Editing an antibody Fv against a Bacillota carbohydrate-binding protein

The target is a carbohydrate-binding protein from a Bacillota bacterium, or possibly one domain of it.

Target sequence: MFKNGVLTPDMVSQGEPVTVEYDGLLSRCGADHIYLHYGFDGWHDSRTIPMSHRPVAGYMATVVADGSEEVNFCFKDSANNWDNNSGWNWNCKIK

Starting Fv: VH: QVQLLESGAVLARPGTSVKISCKASGFTLTDYSMHWVKQRPGQGLEWIGGNDPGQGDTMYDPKFQGRVTITADTSTSTVFMELSSLRSEDTAVYYCARRLLSLFDYWGQGTLVTVSS VL: DIQMTQSPSSLSASVGDRVTITCKASQDIIKLLSWYQQKPEKAPKSLIYYTNRLADGVPSRFSGSGSGTDYTLTISSLQPEDFATYYCLQFSNDPFTFGGGTKVEIK

The two are predicted to dock like this:
């Protein structure tokens, strides 16, 4: 689903890799490092990992869908600015 | 309405350079990366490179590195591709395309460059 | 570089036929694959992105599937306007690379 500079699958099977692409607000404001912050089933077991930047191709990271209902995620830069979709965040359903 | 309008066909001699343009309308150029794709007559599509005007970065396929320059002028919403040291295998149609994450969602009409002796 | 091997290079089919086109990547492309349709002397048109998501305005007879290195475009019931050349493109790693194309012709 494309939404505010983010592309993910709508739904994945449990244990499946999920690739998240980002070219949203932090990227367009010139952040030099962007991180994916993610958790499961309402932000359980949350963690923050760096995203890979490729020139002219935006940011990406791949995570495993280890929850039972959804992967929750948002983004931050190295200066602790957050892009959380105006408070809504993003999610990818797990079936 | 998103539109990408490329410059007209070019006839060039070997060893010279060509600079073609892609004028963007209906969107803010600094929100996207813009890419160029080559197609020789009767052949497939080949990615040349891209430029992200908003981030100021550029990437080229190594096959074109050193001969191609992709730039943008955000004040005119125009992207350019310059190809130098032209040879016969550079005869092709050149498309500009807008990249939206994992998709080239809009394409220019193509610019035919013909290199002849 | 990731090599994209597209097959077949051409096929002949009748209106109403089911058509299947494949792309095989030289390494895992993590589903970052798109499909494009090109008619003679026209720019390519986007069909599918992220393996199986239809671009806006694309008829539901087009579908995509795949994972890892193996990806497929399917046209469930070929229509007269579908005679064209089809290309896959991987966005996993630079340089971004197209398959060689599949020309679909009327039988």
């Amino acid at each position: 689903m494309f939404k505010n500079g983010v592309l993910t699958p709508d739904m994945v099977s449990q244990g499946e890799p999920v690739t998240v692409e980002y070219d949203g607000l932090l990227s367009r404001c010139g952040a030099d490092h962007i991180y994916l912050h993610y958790g499961f089933d309402g932000w359980h077991d949350s963690r923050t990992i760096p995203m890979s930047h490729r020139p002219v191709a935006g940011y990406m990271a791949t995570v495993v869908a280890d929850g039972s209902e959804e992967v929750n995620f948002c983004f931050k830069d190295s200066a602790n600015n957050w892009d959380n979709n105006s408070g809504w965040n993003w999610n990818c359903k797990i079936k | 309405q998103v539109q990408l309008l490329e410059s007209g066909a070019v006839l060039a001699r070997p060893g010279t350079s060509v600079k073609i343009s892609c004028k963007a309308s209906g969107f803010t150029l600094t929100d996207y990366s813009m890419h160029w794709v080559k197609q020789r007559p009767g052949q497939g599509l080949e990615w040349i490179g891209g430029n992200d005007p908003g981030q100021g970065d550029t990437m080229y396929d190594p096959k074109f590195q050193g001969r191609v320059t992709i730039t943008a002028d955000t004040s005119t919403s125009t992207v350019f591709m310059e190809l130098s040291s032209l040879r016969s295998e550079d005869t092709a149609v050149y498309y500009c395309a807008r990249r939206l994450l994992s998709l080239f969602d809009y394409w220019g009409q193509g610019t035919l460059v013909t290199v002849s002796s | 570089d990731i090599q994209m091997t597209q097959s077949p290079s051409s096929l002949s089919a009748s209106v109403g036929d089911r058509v299947t086109i494949t792309c095989k990547a030289s390494q895992d492309i993590i589903k970052l694959l798109s499909w494009y349709q090109q008619k003679p002397e026209k720019a390519p048109k986007s069909l599918i992105y992220y393996t199986n998501r239809l671009a806006d305005g694309v008829p539901s007879r087009f579908s995509g599937s795949g994972s890892g290195t193996d990806y497929t475009l399917t046209i469930s019931s070929l229509q007269p306007e579908d005679f064209a050349t089809y290309y896959c493109l991987q966005f996993s790693n630079d340089p971004f690379t197209f398959g060689g194309g599949t020309k679909v012709e009327i039988k």

The site spans a strand surface including Phe2, Leu7, Thr19, Glu21 and Met60, loop residues Pro9, Asp10 and Asp23, helical Ser27 and Arg28, and a loop from Arg54 to Ala57. Binder residues always carry VH or VL here, and unprefixed residues are the target's. Numbering is sequential along each chain.

All structures and outcomes are computed predictions, and none has been confirmed by experiment. Each round edits the current lead, the best design up to that point, beginning with the starting Fv.

Round 1. Bearing VH Gly50→Gln + VH Gln55→Lys, the Fv is predicted to bind far less strongly. In CDR-H2, VH Gly50 only grazes Val56, while VH Gln55 hydrogen-bonds to the side chain and backbone of Ser27. The variant has no reliable pose, so contacts cannot explain the drop. The starting Fv remains the current lead.

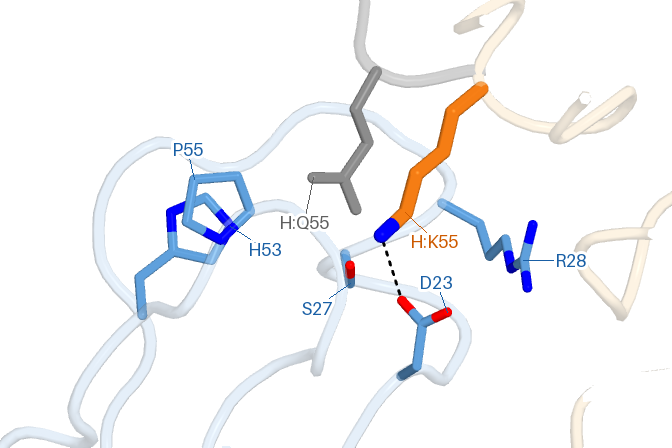
VH Gln55→Lys near Asp23, Ser27 and Arg28, with the old side chain gray, the new one orange and target residues blue. Throughout, dashed lines are the polar contacts of just the one model drawn; the text counts only contacts that most of the models share.

Round 2. With VH Arg99→Ser + VL Arg53→Tyr in place, predicted binding rises sharply. In CDR-H3, the serine gives up a salt bridge to Glu21 and hydrogen bonds to the Val56 and Ala57 backbone, but also removes a positive charge beside Arg54. In CDR-L2, the tyrosine trades a salt bridge with Asp10 for a bond to its backbone and packing against Met1 and Pro9. Less repulsion, better nonpolar contact or both could be responsible. Both edits carry forward.

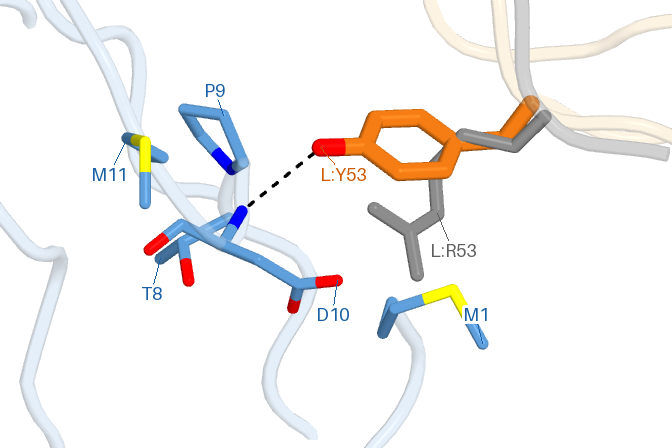
VL Arg53→Tyr with Met1, Pro9 and Asp10.

Round 3. With the current lead as the baseline, VH Gly50→Ser + VL Phe96→Val greatly lowers predicted affinity. VH Ser50 only brushes Pro55 and Val56. In CDR-L3, a ring resting on Ala57 becomes a smaller side chain against Val56. VH Ser33 also lets go of Val56 and bonds to the Pro55 backbone, suggesting a disturbed fit around this loop. Neither edit is kept.

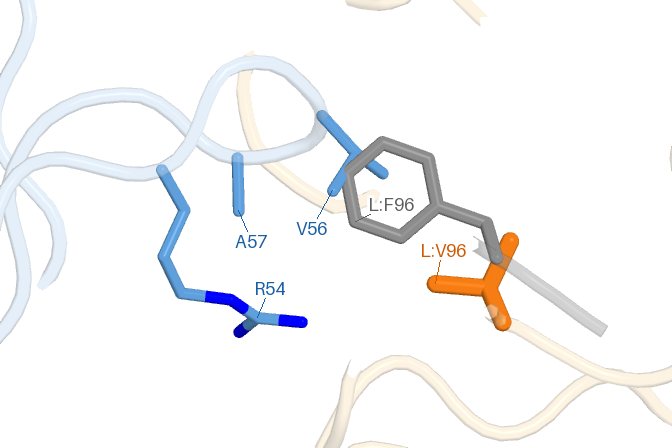
VL Phe96→Val beside Arg54, Val56 and Ala57.

Round 4. The VH Gln55→Lys form is predicted to grip the target more tightly. Lysine keeps a hydrogen bond to Ser27 and adds a salt bridge to Asp23, which apparently outweighs its closeness to the positive Arg28. Because Asp23 also lies near VH Asp52, a cation here may ease the repulsion between those acids. The edit joins the current lead.

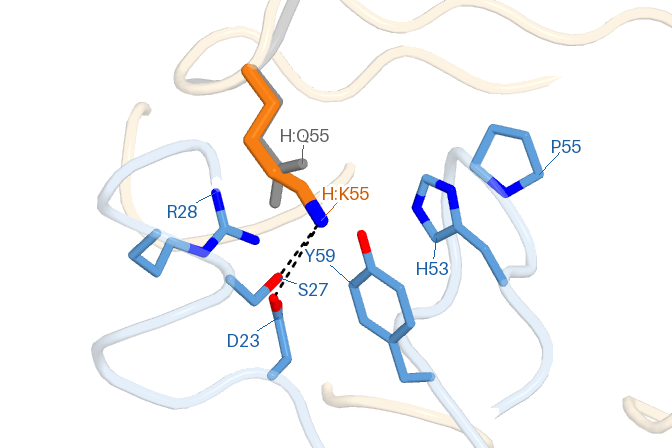
VH Gln55→Lys among Asp23, Ser27, Arg28 and Pro55.

Round 5. Under the VH Ser102→Ile + VL Leu32→Phe variant, the modelled interaction is strongly disfavoured. Isoleucine in CDR-H3 touches Ala57 but has no hydroxyl to hydrogen-bond with Glu21 as serine does. The CDR-L1 phenylalanine retains Thr19 and Glu21 and reaches Arg54 and Met60, while VH Lys55 loses its salt bridge. The added packing may be poor compensation for the lost polar pairings. Both edits are dropped.

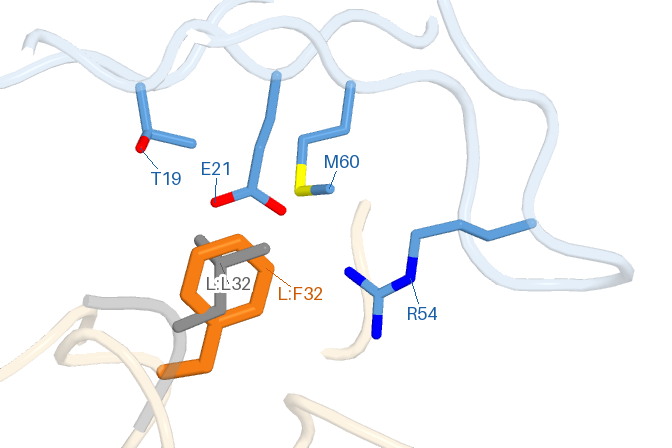
VL Leu32→Phe with Thr19, Glu21, Arg54 and Met60.

Round 6. Swapping in VH Gly50→Gln alone is expected to leave a much weaker binder. Where glycine lightly touches Val56, glutamine finds no stable partner. The pose moves, and VH Ser33 and VH His35 lose their hydrogen bonds to the Val56 backbone. In this background, the larger side chain seems to displace the loop without offering a new hold. The current lead stands.

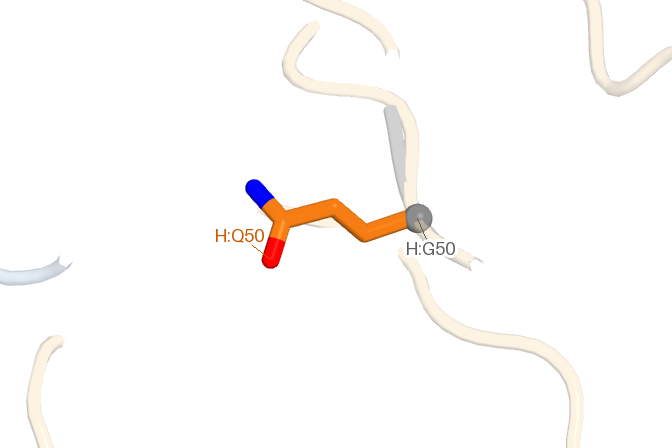
VH Gly50→Gln in an overlay of the two binders, with no target residue near enough to draw.

Round 7. Bearing VH Asn51→Tyr + VL Tyr49→Glu, the Fv binds far less strongly in the prediction. Either residue at VH position 51, in CDR-H2, scarcely meets Val56. The framework residue VL Tyr49 lies against Leu7, and glutamate loses that contact. A carboxylate is a poor match for leucine, though the bulky new VH tyrosine may also contribute. Neither edit stays.

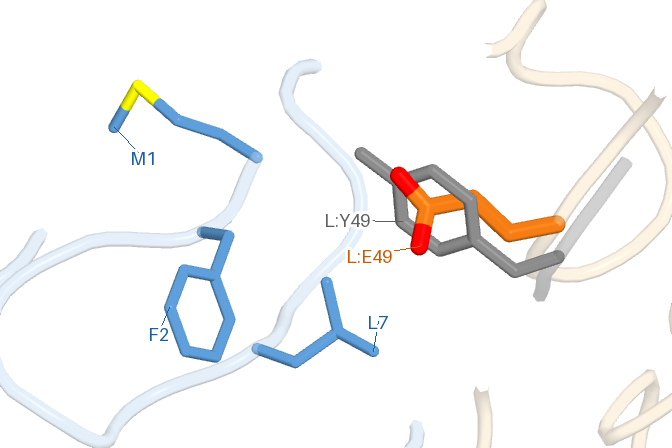
VL Tyr49→Glu near Met1, Phe2 and Leu7.

Round 8. With VH Ser102→Asp + VL Ser92→Lys in place, computed binding falls steeply. The variant cannot be placed with confidence, so only the old contacts offer clues. VH Ser102 bonds to Glu21, and VL Ser92 in CDR-L3 skims Arg54 and Met60. Each edit could therefore bring like charges together, acid beside Glu21 and base beside Arg54. Both are discarded.

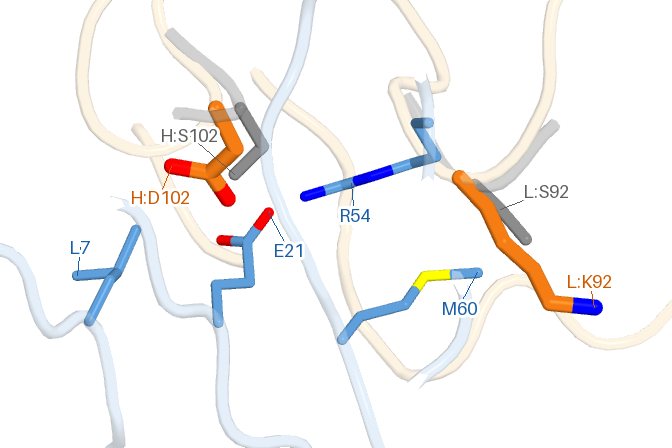
VH Ser102→Asp + VL Ser92→Lys overlaid on the earlier pose, with Glu21, Arg54 and Met60.

Round 9. Relative to the current lead, VH Leu101→Trp lowers predicted affinity by a wide margin. This CDR-H3 leucine nestles among Phe2, Val6, Leu7, Glu21, Tyr22 and Asp23. Tryptophan picks up Gly5 but loses Val6, Glu21 and Tyr22. Since both side chains are hydrophobic, shape is the likely issue, with the broad indole unable to settle as leucine does. Leucine stays.

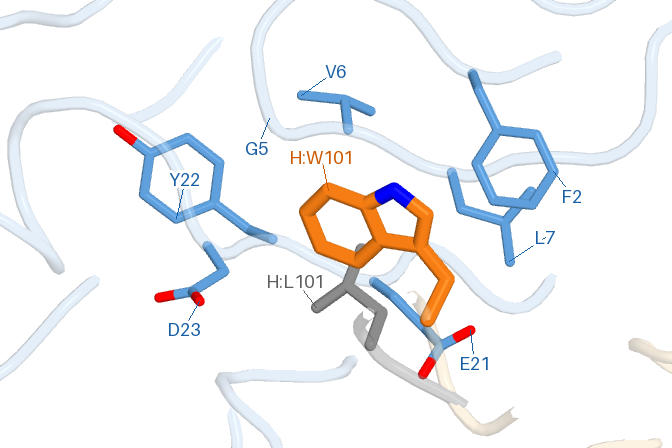
VH Leu101→Trp among Phe2, Leu7, Glu21 and Tyr22.

Round 10. The VH Met59→Arg + VL Tyr53→Ile form is modelled as gripping far less tightly. In the current lead, VH Met59 of CDR-H2 covers Pro55 and Val56, and VL Tyr53 engages Met1, Pro9 and the Asp10 backbone. No trustworthy pose emerges for the variant, so charge on a nonpolar patch and loss of the phenol ring are only possible causes. Neither edit carries forward.

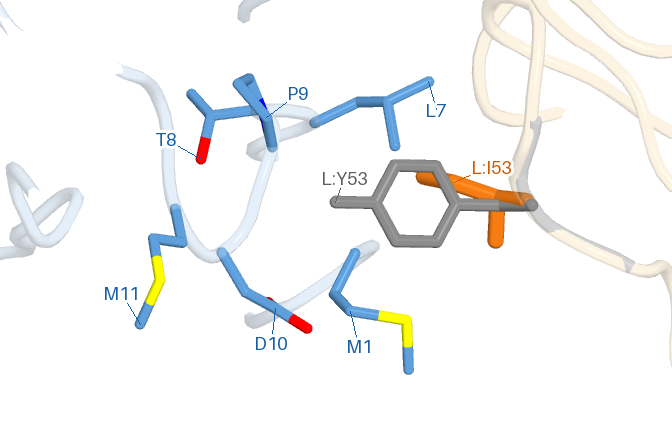
VL Tyr53→Ile overlaid on the earlier pose, near Met1, Pro9 and Asp10.

Round 11. Under the VH Gly50→Gln + VH Ser99→Lys variant, interaction with the target is predicted to be favoured. VH Gln50 and the framework residue VH Trp47 now press against Val56, while VH Ser33 and VH His35 release its backbone. VH Lys99 only brushes Glu21, Val56 and Ala57, where serine grazes just Val56. The lysine is the sole difference from round 6, so it appears to make the glutamine workable, although its faint contacts do not explain how. Both edits enter the current lead.

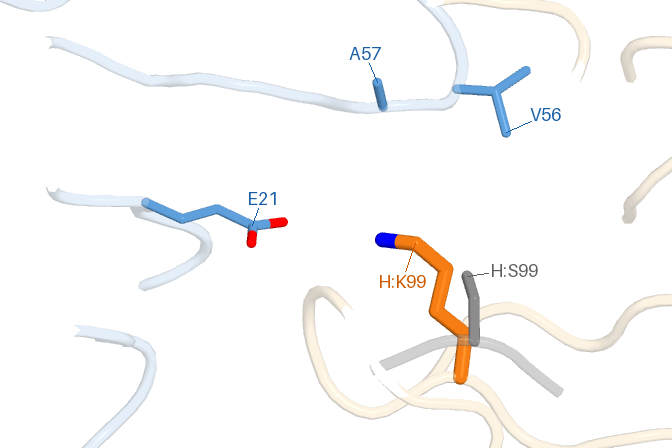
VH Ser99→Lys with Glu21, Val56 and Ala57.

Round 12. Swapping in VL Tyr53→Arg + VL Phe91→Tyr gives a far weaker predicted binder. The arginine keeps Pro9 but leaves Met1 and Asp10 for the Pro17 backbone. VL position 91, in CDR-L3, makes only glancing contacts with either ring. The Fv shifts and VH Trp47 and VH Gln50 come off Val56, so the cost may extend well beyond the edited residues. The pair is dropped.

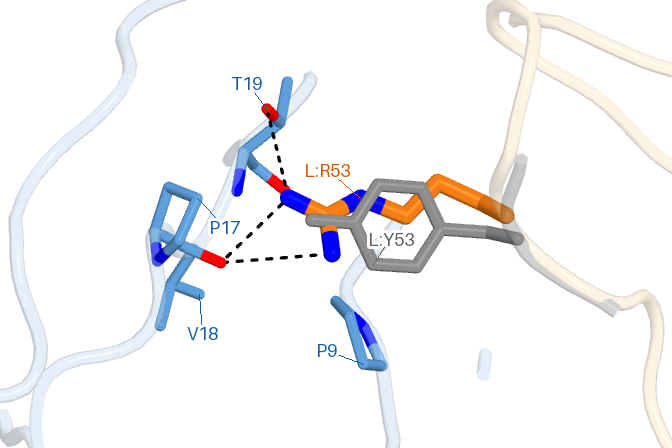
VL Tyr53→Arg in an overlay of the two binders, with Pro9, Pro17 and Thr19.

Round 13. Bearing VH Ser102→Tyr + VL Ile30→Gln, the Fv is expected to bind much less strongly. VH Ser102 holds Glu21 through both backbone and side chain, while VL Ile30 in CDR-L1 sits against Thr19 and Met60. Tyrosine may crowd the first spot and glutamine may be too polar for the second, but there is no dependable pose to check. The current lead is unchanged.

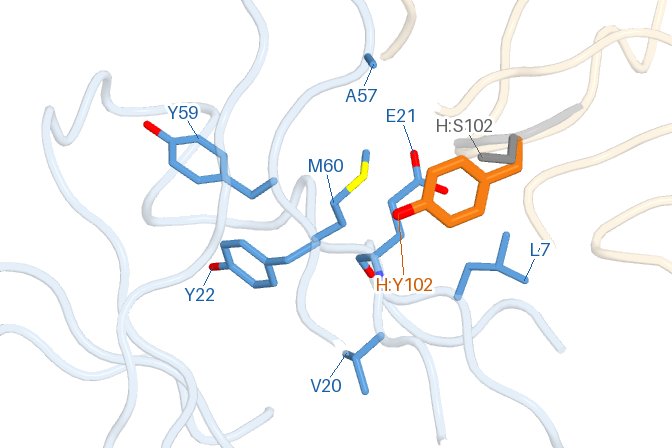
VH Ser102→Tyr overlaid on the earlier pose, with Leu7, Glu21 and Ala57.

Round 14. With VH Leu101→Val + VL Phe91→Val in place, modelled binding falls heavily. VH Val101 keeps Glu21 and Tyr22 and meets Ala57, but loses Phe2, Gly5, Val6, Leu7 and Asp23. VL Val91 stays marginal, like the phenylalanine before it. The pose changes, breaking the packing of VH Trp47 and VH Gln50 on Val56. Valine may be too short at VH position 101, though the edits are not separated. Neither is retained.

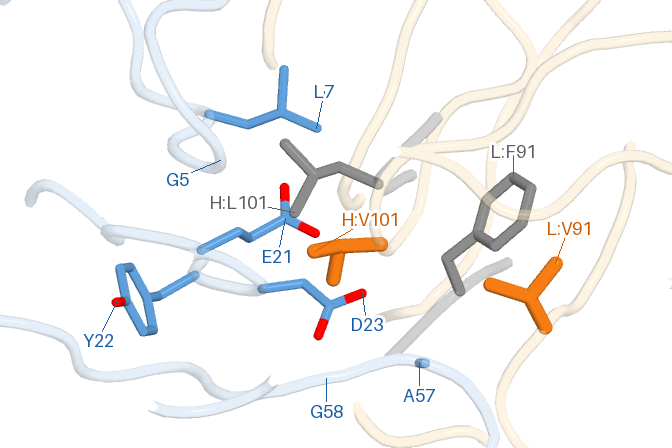
VH Leu101→Val + VL Phe91→Val with Leu7, Glu21, Tyr22 and Ala57.

Round 15. Against the current lead, VH Asp52→Lys + VH Ser102→Phe greatly lowers computed affinity. The CDR-H2 edit reverses a charge that pairs with Arg28, and the CDR-H3 edit replaces the hydroxyl serving Glu21 with a bulky ring. Either could be costly, but the variant's placement is too uncertain to tell. Both are set aside.

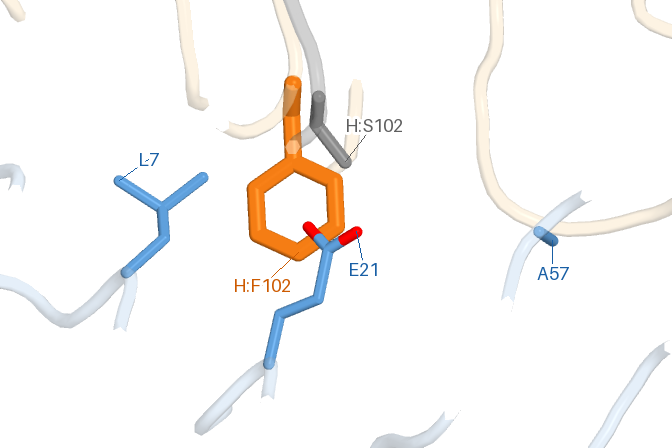
VH Ser102→Phe overlaid on the earlier pose, beside Leu7, Glu21 and Ala57.

Round 16. The VL Ile30→Leu + VL Tyr50→Phe form has a much looser predicted grip. VL Leu30 leaves Thr19 and Met60 for Arg54. In CDR-L2, VL Phe50 still touches Thr19 but loses Leu7, Thr8 and Pro9. Both positions forfeit their hydrogen bonds with Thr19 and the Fv repositions, which suggests that branching or a single hydroxyl can matter here. Neither edit is kept.

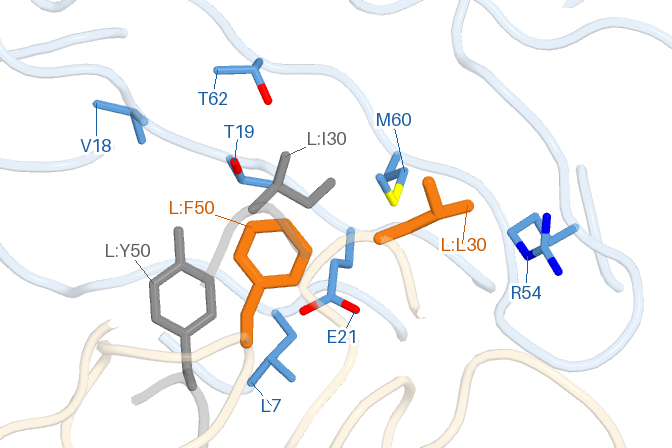
VL Ile30→Leu + VL Tyr50→Phe with Leu7, Thr19, Arg54 and Met60.

Round 17. Under VL Tyr53→Arg alone, the computed interaction is strongly disfavoured. Arginine restores the salt bridge to Asp10 and bonds to the Thr8 backbone, but gives up Met1, Pro9 and the Asp10 backbone bond. This isolates the position and supports a role for the tyrosine in round 2. A ring covering nonpolar surface is probably worth more here than an ion pair competing with water. Tyrosine stays.

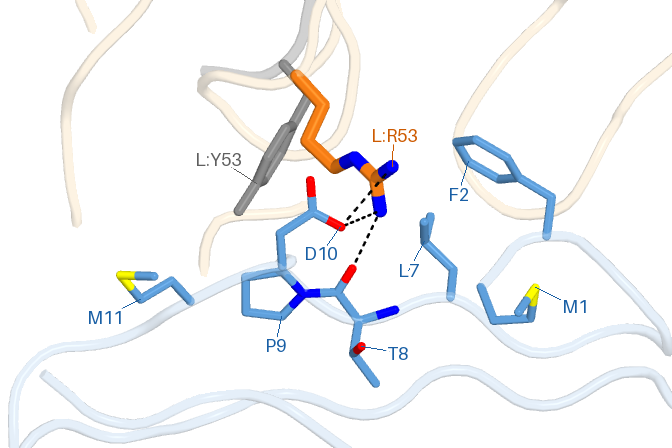
VL Tyr53→Arg with Met1, Thr8, Pro9 and Asp10.

Round 18. Swapping in VH Ser102→Ala + VL Ser92→Asn is predicted to leave a weaker binder. VH Ala102 keeps its backbone hydrogen bond to Glu21 but lacks the side-chain one. VL Asn92 turns a light touch on Arg54 into a bond from its own backbone, while VL Asp94 loses its bonds to the Val56 and Ala57 backbone. Either loss could explain the decline, and both edits are dropped.

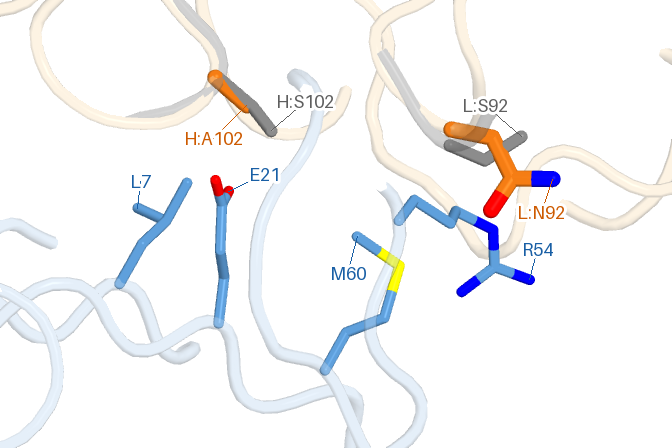
VH Ser102→Ala + VL Ser92→Asn near Glu21, Arg54 and Met60.

The best design overall comes from round 11 and is predicted to bind far better than the start. Its net edits are VH Gly50→Gln + VH Gln55→Lys + VH Arg99→Lys + VL Arg53→Tyr.

Final Fv: VH: QVQLLESGAVLARPGTSVKISCKASGFTLTDYSMHWVKQRPGQGLEWIGQNDPGKGDTMYDPKFQGRVTITADTSTSTVFMELSSLRSEDTAVYYCARKLLSLFDYWGQGTLVTVSS VL: DIQMTQSPSSLSASVGDRVTITCKASQDIIKLLSWYQQKPEKAPKSLIYYTNYLADGVPSRFSGSGSGTDYTLTISSLQPEDFATYYCLQFSNDPFTFGGGTKVEIK

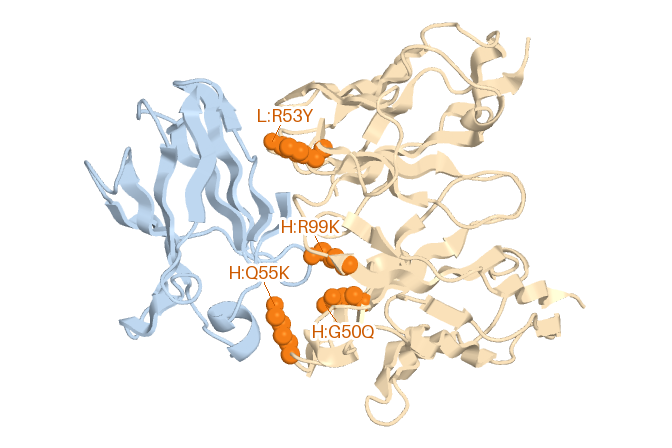
The whole final complex, target pale blue and binder pale orange, with side chains that differ from the start as orange spheres.

For this target, the predictions favour a closely fitted hydrophobic centre. That means leucine at VH position 101 among Phe2, Leu7 and Tyr22, next to a small hydrogen-bond donor, VH Ser102, for Glu21. They favour tyrosines at VL positions 49, 50 and 53, covering the surface from Met1 to Pro9, with the latter two also bonding to target backbone. Aliphatic VL Ile30 and VL Leu32 cover Thr19 and Met60.

Around that centre, the preferred design pairs VH Lys55 with Asp23 and VH Asp52 with Arg28. It surrounds Val56 with VH Trp47, VH Gln50, VH Met59 and VL Phe96, and the glutamine is favoured only alongside VH Lys99.

The predictions argue most directly against tryptophan at VH position 101 and arginine at VL position 53. On the less certain evidence of paired edits, they also discourage bulk or negative charge at VH position 102, a shorter side chain at VH position 101, and charged residues facing Leu7 or Pro55.